Side-chain changes in a minibinder against a single-stranded DNA-binding protein

The target is the single-stranded DNA-binding protein of Tremblaya princeps.

Target sequence: MSSSINKATIIGNLGIDPMHGTLDNGTAVANIRVATTERYRDRSTGELKEATEWHNVVLFGRLAEACRRMLRRGTCVYVEGRIRTRRWRGRDGAERYTTEIVGSVLRVLCGGRDRLGASEPHALAWVAEHGK

Starting binder sequence: MDEKLIKAVEEFLKENGYPEILSSQYGLFVDKDEKKSPEEKIEAAVAKFLKFNGDLFLEWLKKKQ

Predicted starting complex, target first:
Amino acid sequence: MSSSINKATIIGNLGIDPMHGTLDNGTAVANIRVATTERYRDRSTGELKEATEWHNVVLFGRLAEACRRMLRRGTCVYVEGRIRTRRWRGRDGAERYTTEIVGSVLRVLCGGRDRLGASEPHALAWVAEHGK
Amino acid sequence: MDEKLIKAVEEFLKENGYPEILSSQYGLFVDKDEKKSPEEKIEAAVAKFLKFNGDLFLEWLKKKQ
Repeated sequence: MSSSINKATIIGNLGIDPMHGTLDNGTAVANIRVATTERYRDRSTGELKEATEWHNVVLFGRLAEACRRMLRRGTCVYVEGRIRTRRWRGRDGAERYTTEIVGSVLRVLCGGRDRLGASEPHALAWVAEHGK
Repeated sequence: MDEKLIKAVEEFLKENGYPEILSSQYGLFVDKDEKKSPEEKIEAAVAKFLKFNGDLFLEWLKKKQ
């Protein structure tokens, strides 16, 4: 195989308000949890069911700063990024793994917390590659 | 740092679906300071968490009362 692709694309809602911080060099960081819900029919019972998947998304720099200004619990977002699994050690000494999307594109689709408090029904609040 | 505060922050994170404090310490994760004790790392992480997210934490504390 001459190449590979590592890309995740999701649309979903924030289940909680974003968490914010910085790297040691001052780079802004934000963590959000995005819920995606799939509806399907259970083949064994015929019932309509829902499956919700929670995605950890980490944002850096200008994306993280825009996240602080524009996202809150319930906001619907479009996210592109790459999947990364990190190994870390808990306080009890146990090794743990966290799988996350490292976001490179973030767009608010609805329910954003713009500076005027109004919702953003479309991704007019582009924060990624257009922060020039 | 007061152990009660550390525990309260960890409970906040757990109840609200956030990663554990040491997992979400991108502000502490640089590959450089392996000399810090585990306790020093968690205290620094909690301090940074409170610096940037203290309002959310305080709001949660009021609901616990």

None of these binders has been made or tested, and all structures and binding effects are predictions.

In the first trial, the combination of E20W, I21L and D31H in the binder is predicted to be beneficial for binding, relative to the starting design. All three lie in the long loop between the binder's two helices. E20 rests against target W88 and forms a salt bridge with target R96, whereas W20 gives up the bridge and spreads its broad ring over target N56, W88 and T98. I21 has no lasting contact, but L21 reaches target M19 and N31, and H31 brushes target D24. The added packing plausibly outweighs the salt bridges lost here and elsewhere. This variant becomes the template, the design on which further changes are made.

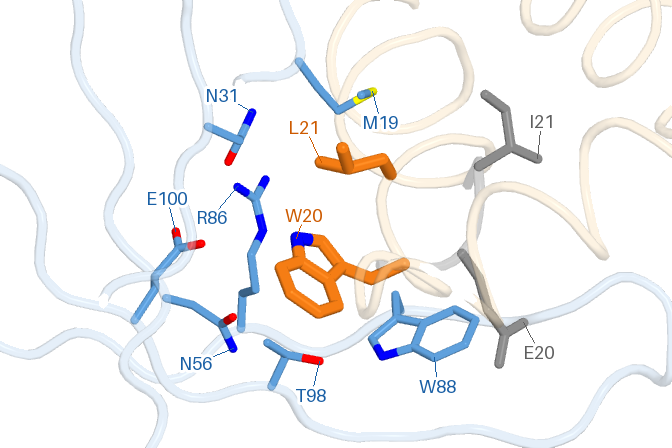
E20W and I21L near target M19, N31, N56, W88 and T98, with old side chains in gray, new ones in orange and target residues in blue. Throughout, dashed lines are the polar contacts of just the one model drawn; a bond that most other predictions lack is treated as absent in the text.

With Y18L, Q25D and I42R, the predicted interaction is greatly reinforced. In the loop, L18 keeps the tyrosine's packing on target M19 and R33 but sheds its other contacts, including hydrogen bonds to the target backbone. Where Q25 has no steady partner, D25 lies against target W88 and hydrogen bonds to the backbone of target R89. In the second helix, R42 touches target R91 as isoleucine does, but brings like charges together. Binder Y26 also gains a hydrogen bond to target N31. The credit cannot be divided among the three changes, and all enter the template.

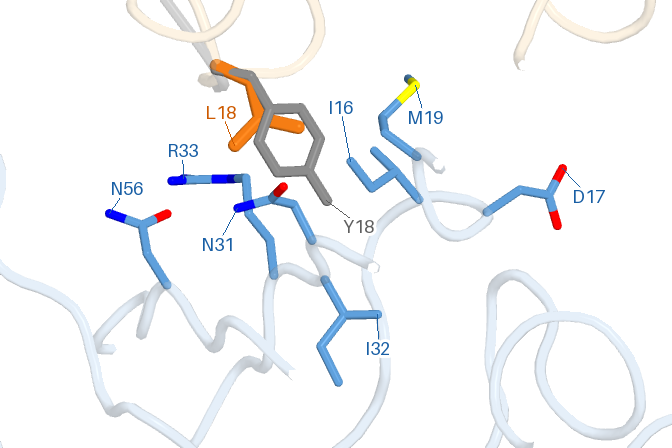
Y18L among target I16, M19, N31, I32 and R33.

The H31D variant, which restores a starting residue, shows sharply reduced predicted binding. H31 only grazes target D24, and D31 makes no steady contact. Binder K32 gains a salt bridge with target D24, but hydrogen bonds are lost from binder Y26 to target N31 and from binder K48 to the backbone of target T22. Histidine's faint contact hardly explains so large an effect, so the acid may act by altering how the loop sits. The template keeps H31.

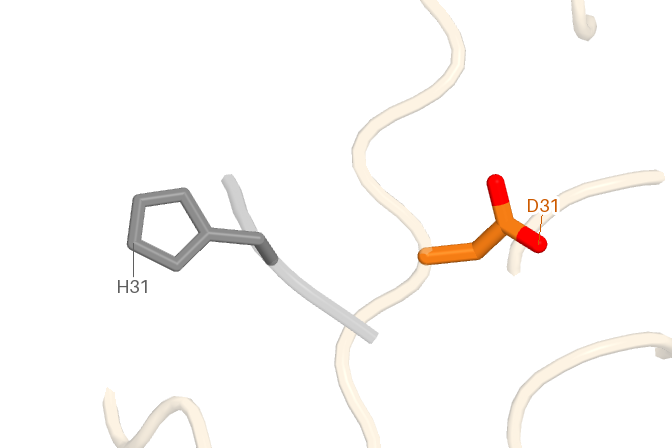
H31D, with the old binder laid onto the new pose and no target residue near enough to draw.

The interaction made by the F12L, D25E and F29M variant is predicted to lose strength against the template. L12, in the first helix, still meets target M19, and M29 skims target H20 and G21 just as F29 does. E25 retains the aspartate's contacts and adds a salt bridge with target R89. These contacts do not account for the loss, though the two lost rings may help support the binder's shape. The changes are dropped.

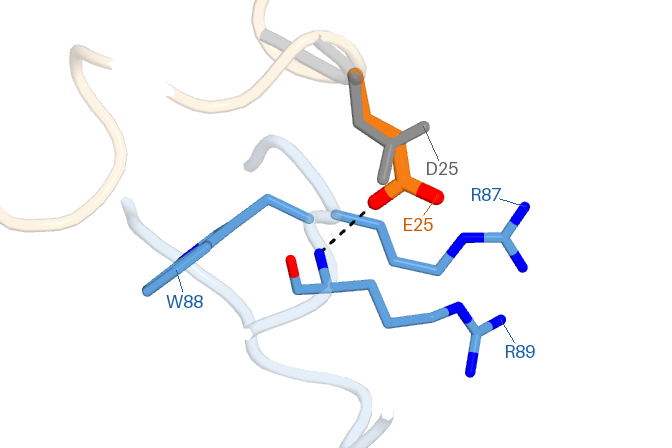
D25E beside target R87, W88 and R89, with the old binder laid onto the new pose.

After L13F, Y26M and F52I, the binder is expected to bind much more loosely. Y26, in the loop, hydrogen bonds to target N31 and E100, packs against target R86 and E100, and bonds to R86 through its backbone. Methionine, with neither ring nor hydroxyl, meets target F60 instead. In the second helix, F52 covers target H20, G21 and T22, whereas I52 sits on target D17 and M19. In the first, F13 loses the leucine's contact with target M19. The whole binder shifts, perhaps because two aromatic anchors go at once, and the template stands.

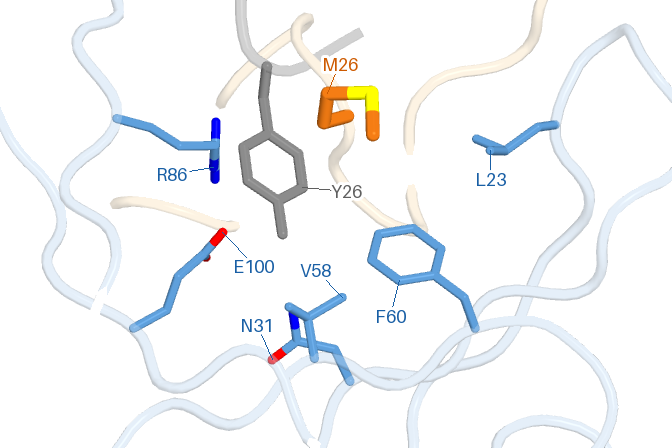
Y26M with target N31, F60, R86 and E100.

The N16H, L28I and K48R variant shows poorer predicted binding. H16, in the first helix, keeps the contact with target I16 and adds target M19. In the loop, however, L28 touches target G21 and V29, and I28 reaches only V29. In the second helix, R48 preserves the lysine's charge but loses its hydrogen bond to the backbone of target T22. Even conservative changes can cost contacts, which may explain the decline. None is kept.

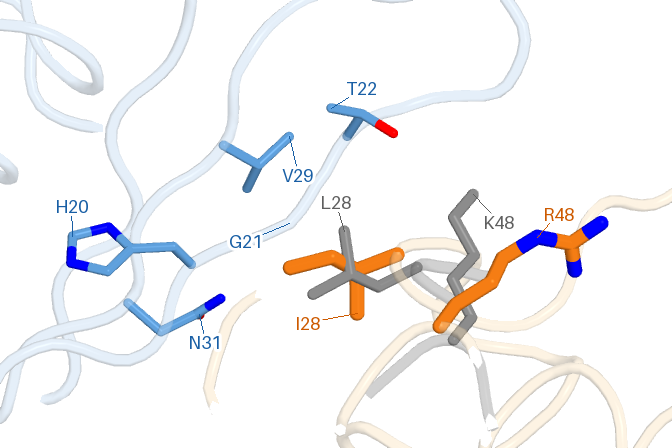
L28I and K48R near target G21, T22 and V29.

G17M is predicted, relative to the template, to be highly detrimental to binding. At the start of the loop, G17 hydrogen bonds through its backbone to target R33, and M17 replaces that bond with packing on the same arginine. Glycine can adopt backbone angles that strain other residues, so a side chain here may distort the turn out of the first helix. Glycine stays.

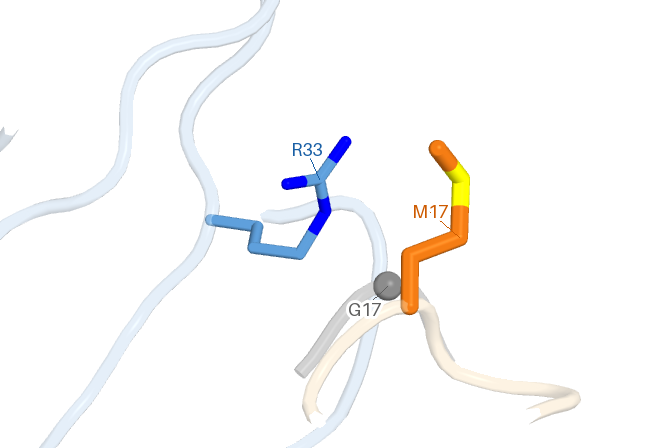
G17M beside target R33.

Owing to S23V, F29T and F52L, the predicted interaction is severely undermined. In the template, S23 rests on target W88, F29 lightly touches target H20 and G21, and F52 lies across target H20 to T22. The variant cannot be placed on the target with confidence, so there are no new contacts to interpret. Losing the F52 ring is one possible cause, but the loop changes could equally be responsible. The template is unchanged.

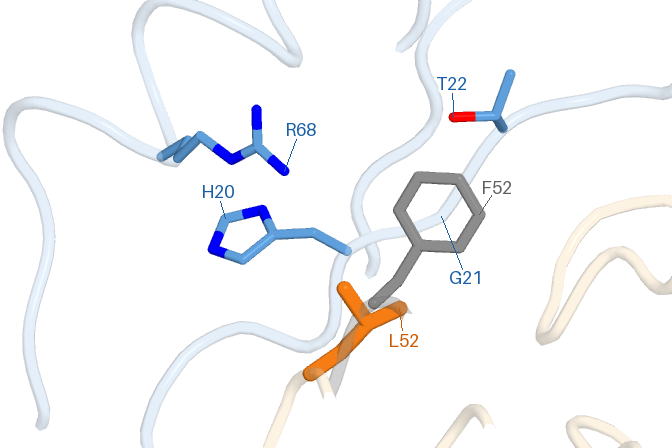
F52L with target H20, G21, T22 and R68.

The F12L, N16L and W20H variant shows reduced predicted binding. This time L12 loses contact with target M19. The histidine at binder position 20 still meets target W88 and T98, but its smaller ring misses target N56. L16 stays on target I16 and gains a backbone hydrogen bond to target R33, while binder G17 loses its own. Thinner packing is a reasonable explanation, and the variant is set aside.

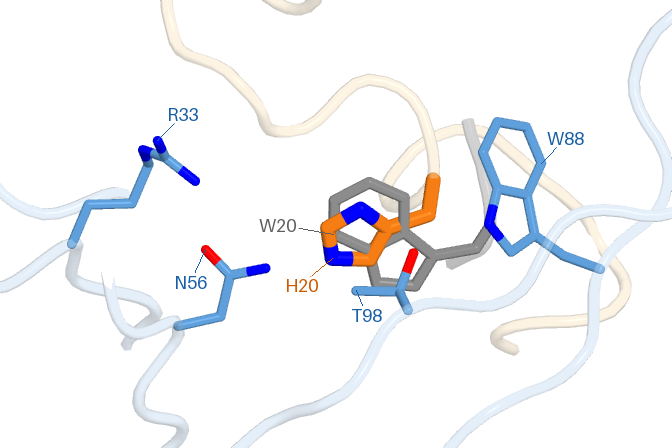
W20H among target R33, N56, W88 and T98.

The interaction made by the F49A variant is expected to be far weaker than the template's. F49 projects from the second helix onto target M19, and alanine is too short to maintain that contact. An aromatic ring suits methionine's flexible, polarizable side chain, and removing it probably leaves a hydrophobic gap. Because the change is made alone, the loss belongs to this position, and F49 is retained.

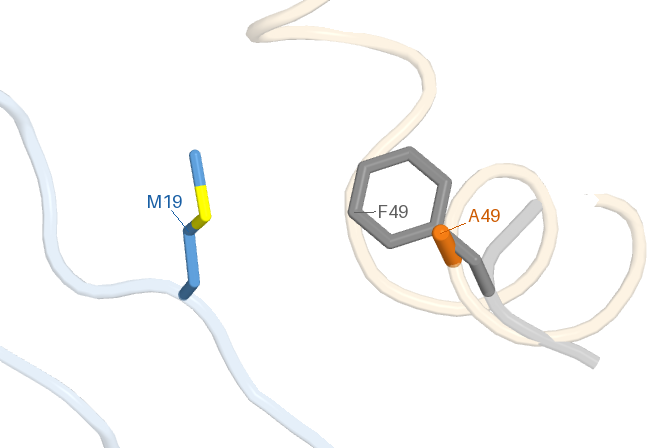
F49A beside target M19.

After F12W, the binder is predicted to bind more loosely. Both rings lie against target M19, and binder H31 even gains packing and a hydrogen bond with target D24, so the contacts leave the result unexplained. Since both variants carrying L12 also fall short, albeit with other changes, phenylalanine may be the closest fit of the three. It remains in the template.

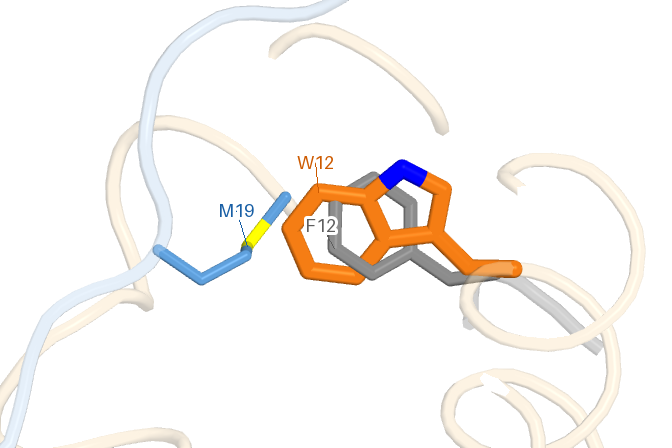
F12W beside target M19.

The Y26F, F49R and L56F variant shows much poorer predicted binding. No reliable pose emerges, so only the old contacts offer clues. Y26F removes the hydroxyl available to target N31 and E100, F49R puts a charge where a ring meets target M19, and L56F enlarges a side chain resting on target D17 and M19. Any of these could contribute, and none is carried forward.

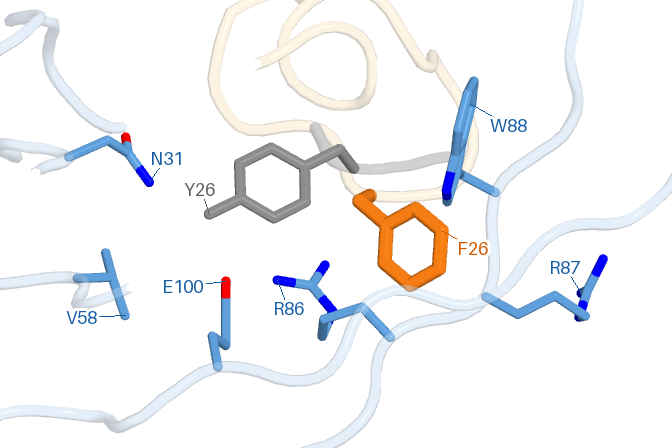
Y26F near target N31, R86 and E100, with the variant laid onto the earlier design's pose.

The combination of L21V, F29V and R42Q is expected to be very detrimental to binding. L21 packs against target M19 and N31, while the shorter V21 scarcely reaches N31. V29 trades a faint contact with target H20 and G21 for one with target D24. Q42 stays against target R91 without the positive charge. Elsewhere, binder D25 lets go of target W88 and R89, and binder Y26 loses its hydrogen bond to target E100. A loosened loop may outweigh any relief of repulsion, and the template stands.

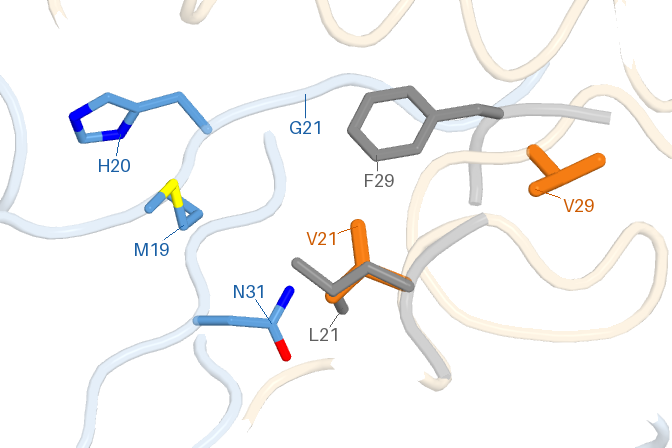
L21V and F29V near target M19, H20, G21 and N31.

Due to R42A, the predicted interaction is reinforced. R42 holds its positive charge against target R91, whereas the small, neutral alanine hardly meets that residue. Binder N16 gains packing on target M19, and binder S23 gains a hydrogen bond to the backbone of target R89. Relief of repulsion is the probable reason, a benefit that the accompanying changes may mask in the Q42 variant. Thus a residue that arrives in a favorable group can still be worth replacing. A42 enters the template.

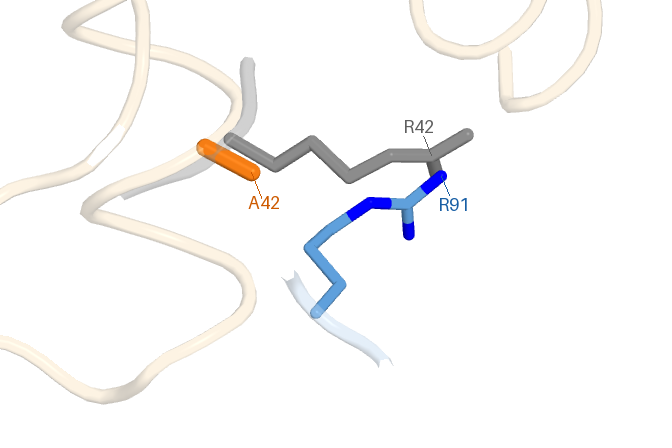
R42A beside target R91.

The W20Q, D25Y and K48Q variant shows greatly reduced predicted binding. Q20 keeps the contacts with target W88 and T98 but loses target N56. D25 engages target R86, W88 and R89, whereas the bulky Y25 moves to target H20 and G21. Q48 lacks the lysine's hydrogen bond to target T22. The binder shifts, and its Y26 loses hydrogen bonds to target N31 and R86, suggesting that the loop's polar network is disrupted. The changes are discarded.

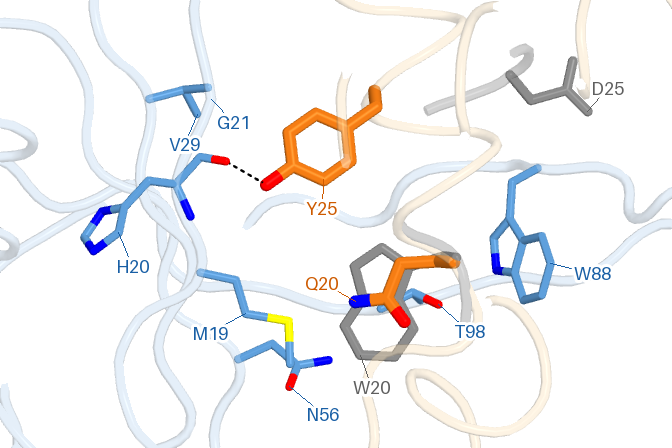
D25Y and W20Q near target H20, G21, N56, W88 and T98, with the old binder laid onto the new pose.

The interaction made by the L56W variant is predicted to lose strength against the template. In the second helix, W56 keeps the leucine's contacts with target D17 and M19 and adds target I16, while binder L13 gains contact with target M19. The extra contacts do not explain the loss, although the large ring may fit awkwardly. L56 stays.

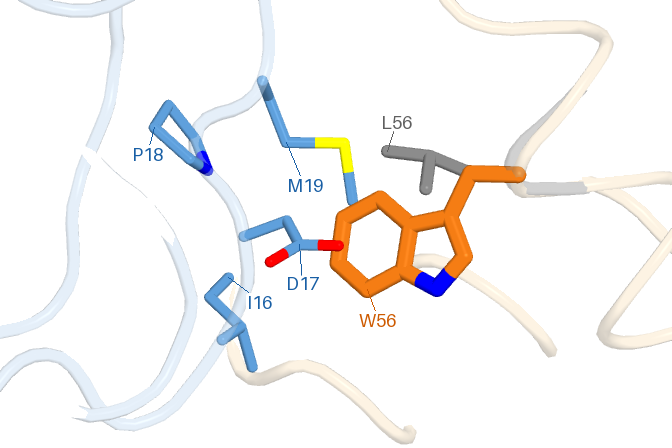
L56W near target I16, D17, P18 and M19, with the old binder laid onto the new pose.

The best design overall is the template produced by R42A. It differs from the start by Y18L, E20W, I21L, Q25D, D31H and I42A, has a confidently modelled interface, and is predicted to bind far better.

Final binder sequence: MDEKLIKAVEEFLKENGLPWLLSSDYGLFVHKDEKKSPEEKAEAAVAKFLKFNGDLFLEWLKKKQ

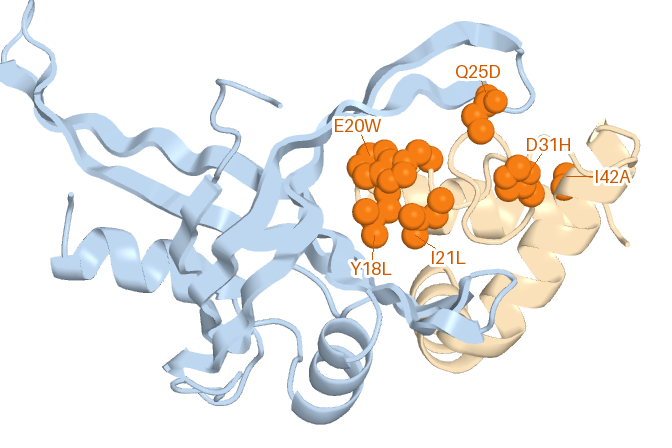
The final complex, with the target in pale blue, the binder in pale orange and side chains that differ from the start as orange spheres.

The predictions favor a binder that surrounds target M19 with hydrophobic side chains, here F12, L18, L21, F49 and L56, and lays F52 across target H20 to T22. In the loop, they favor a broad ring at position 20 spanning target N56, W88 and T98, and the hydrogen bonding of D25 and Y26, with K48 reaching the target backbone from the second helix. Single changes give the strongest support to binder G17, H31 and F49, and favor a small, neutral residue at 42, while most other preferences are inferred from grouped changes. The predictions discourage arginine at 42 facing target R91, aspartate at 31, methionine at 17, tryptophan at 12 or 56, and trimming the binder's aromatic anchors.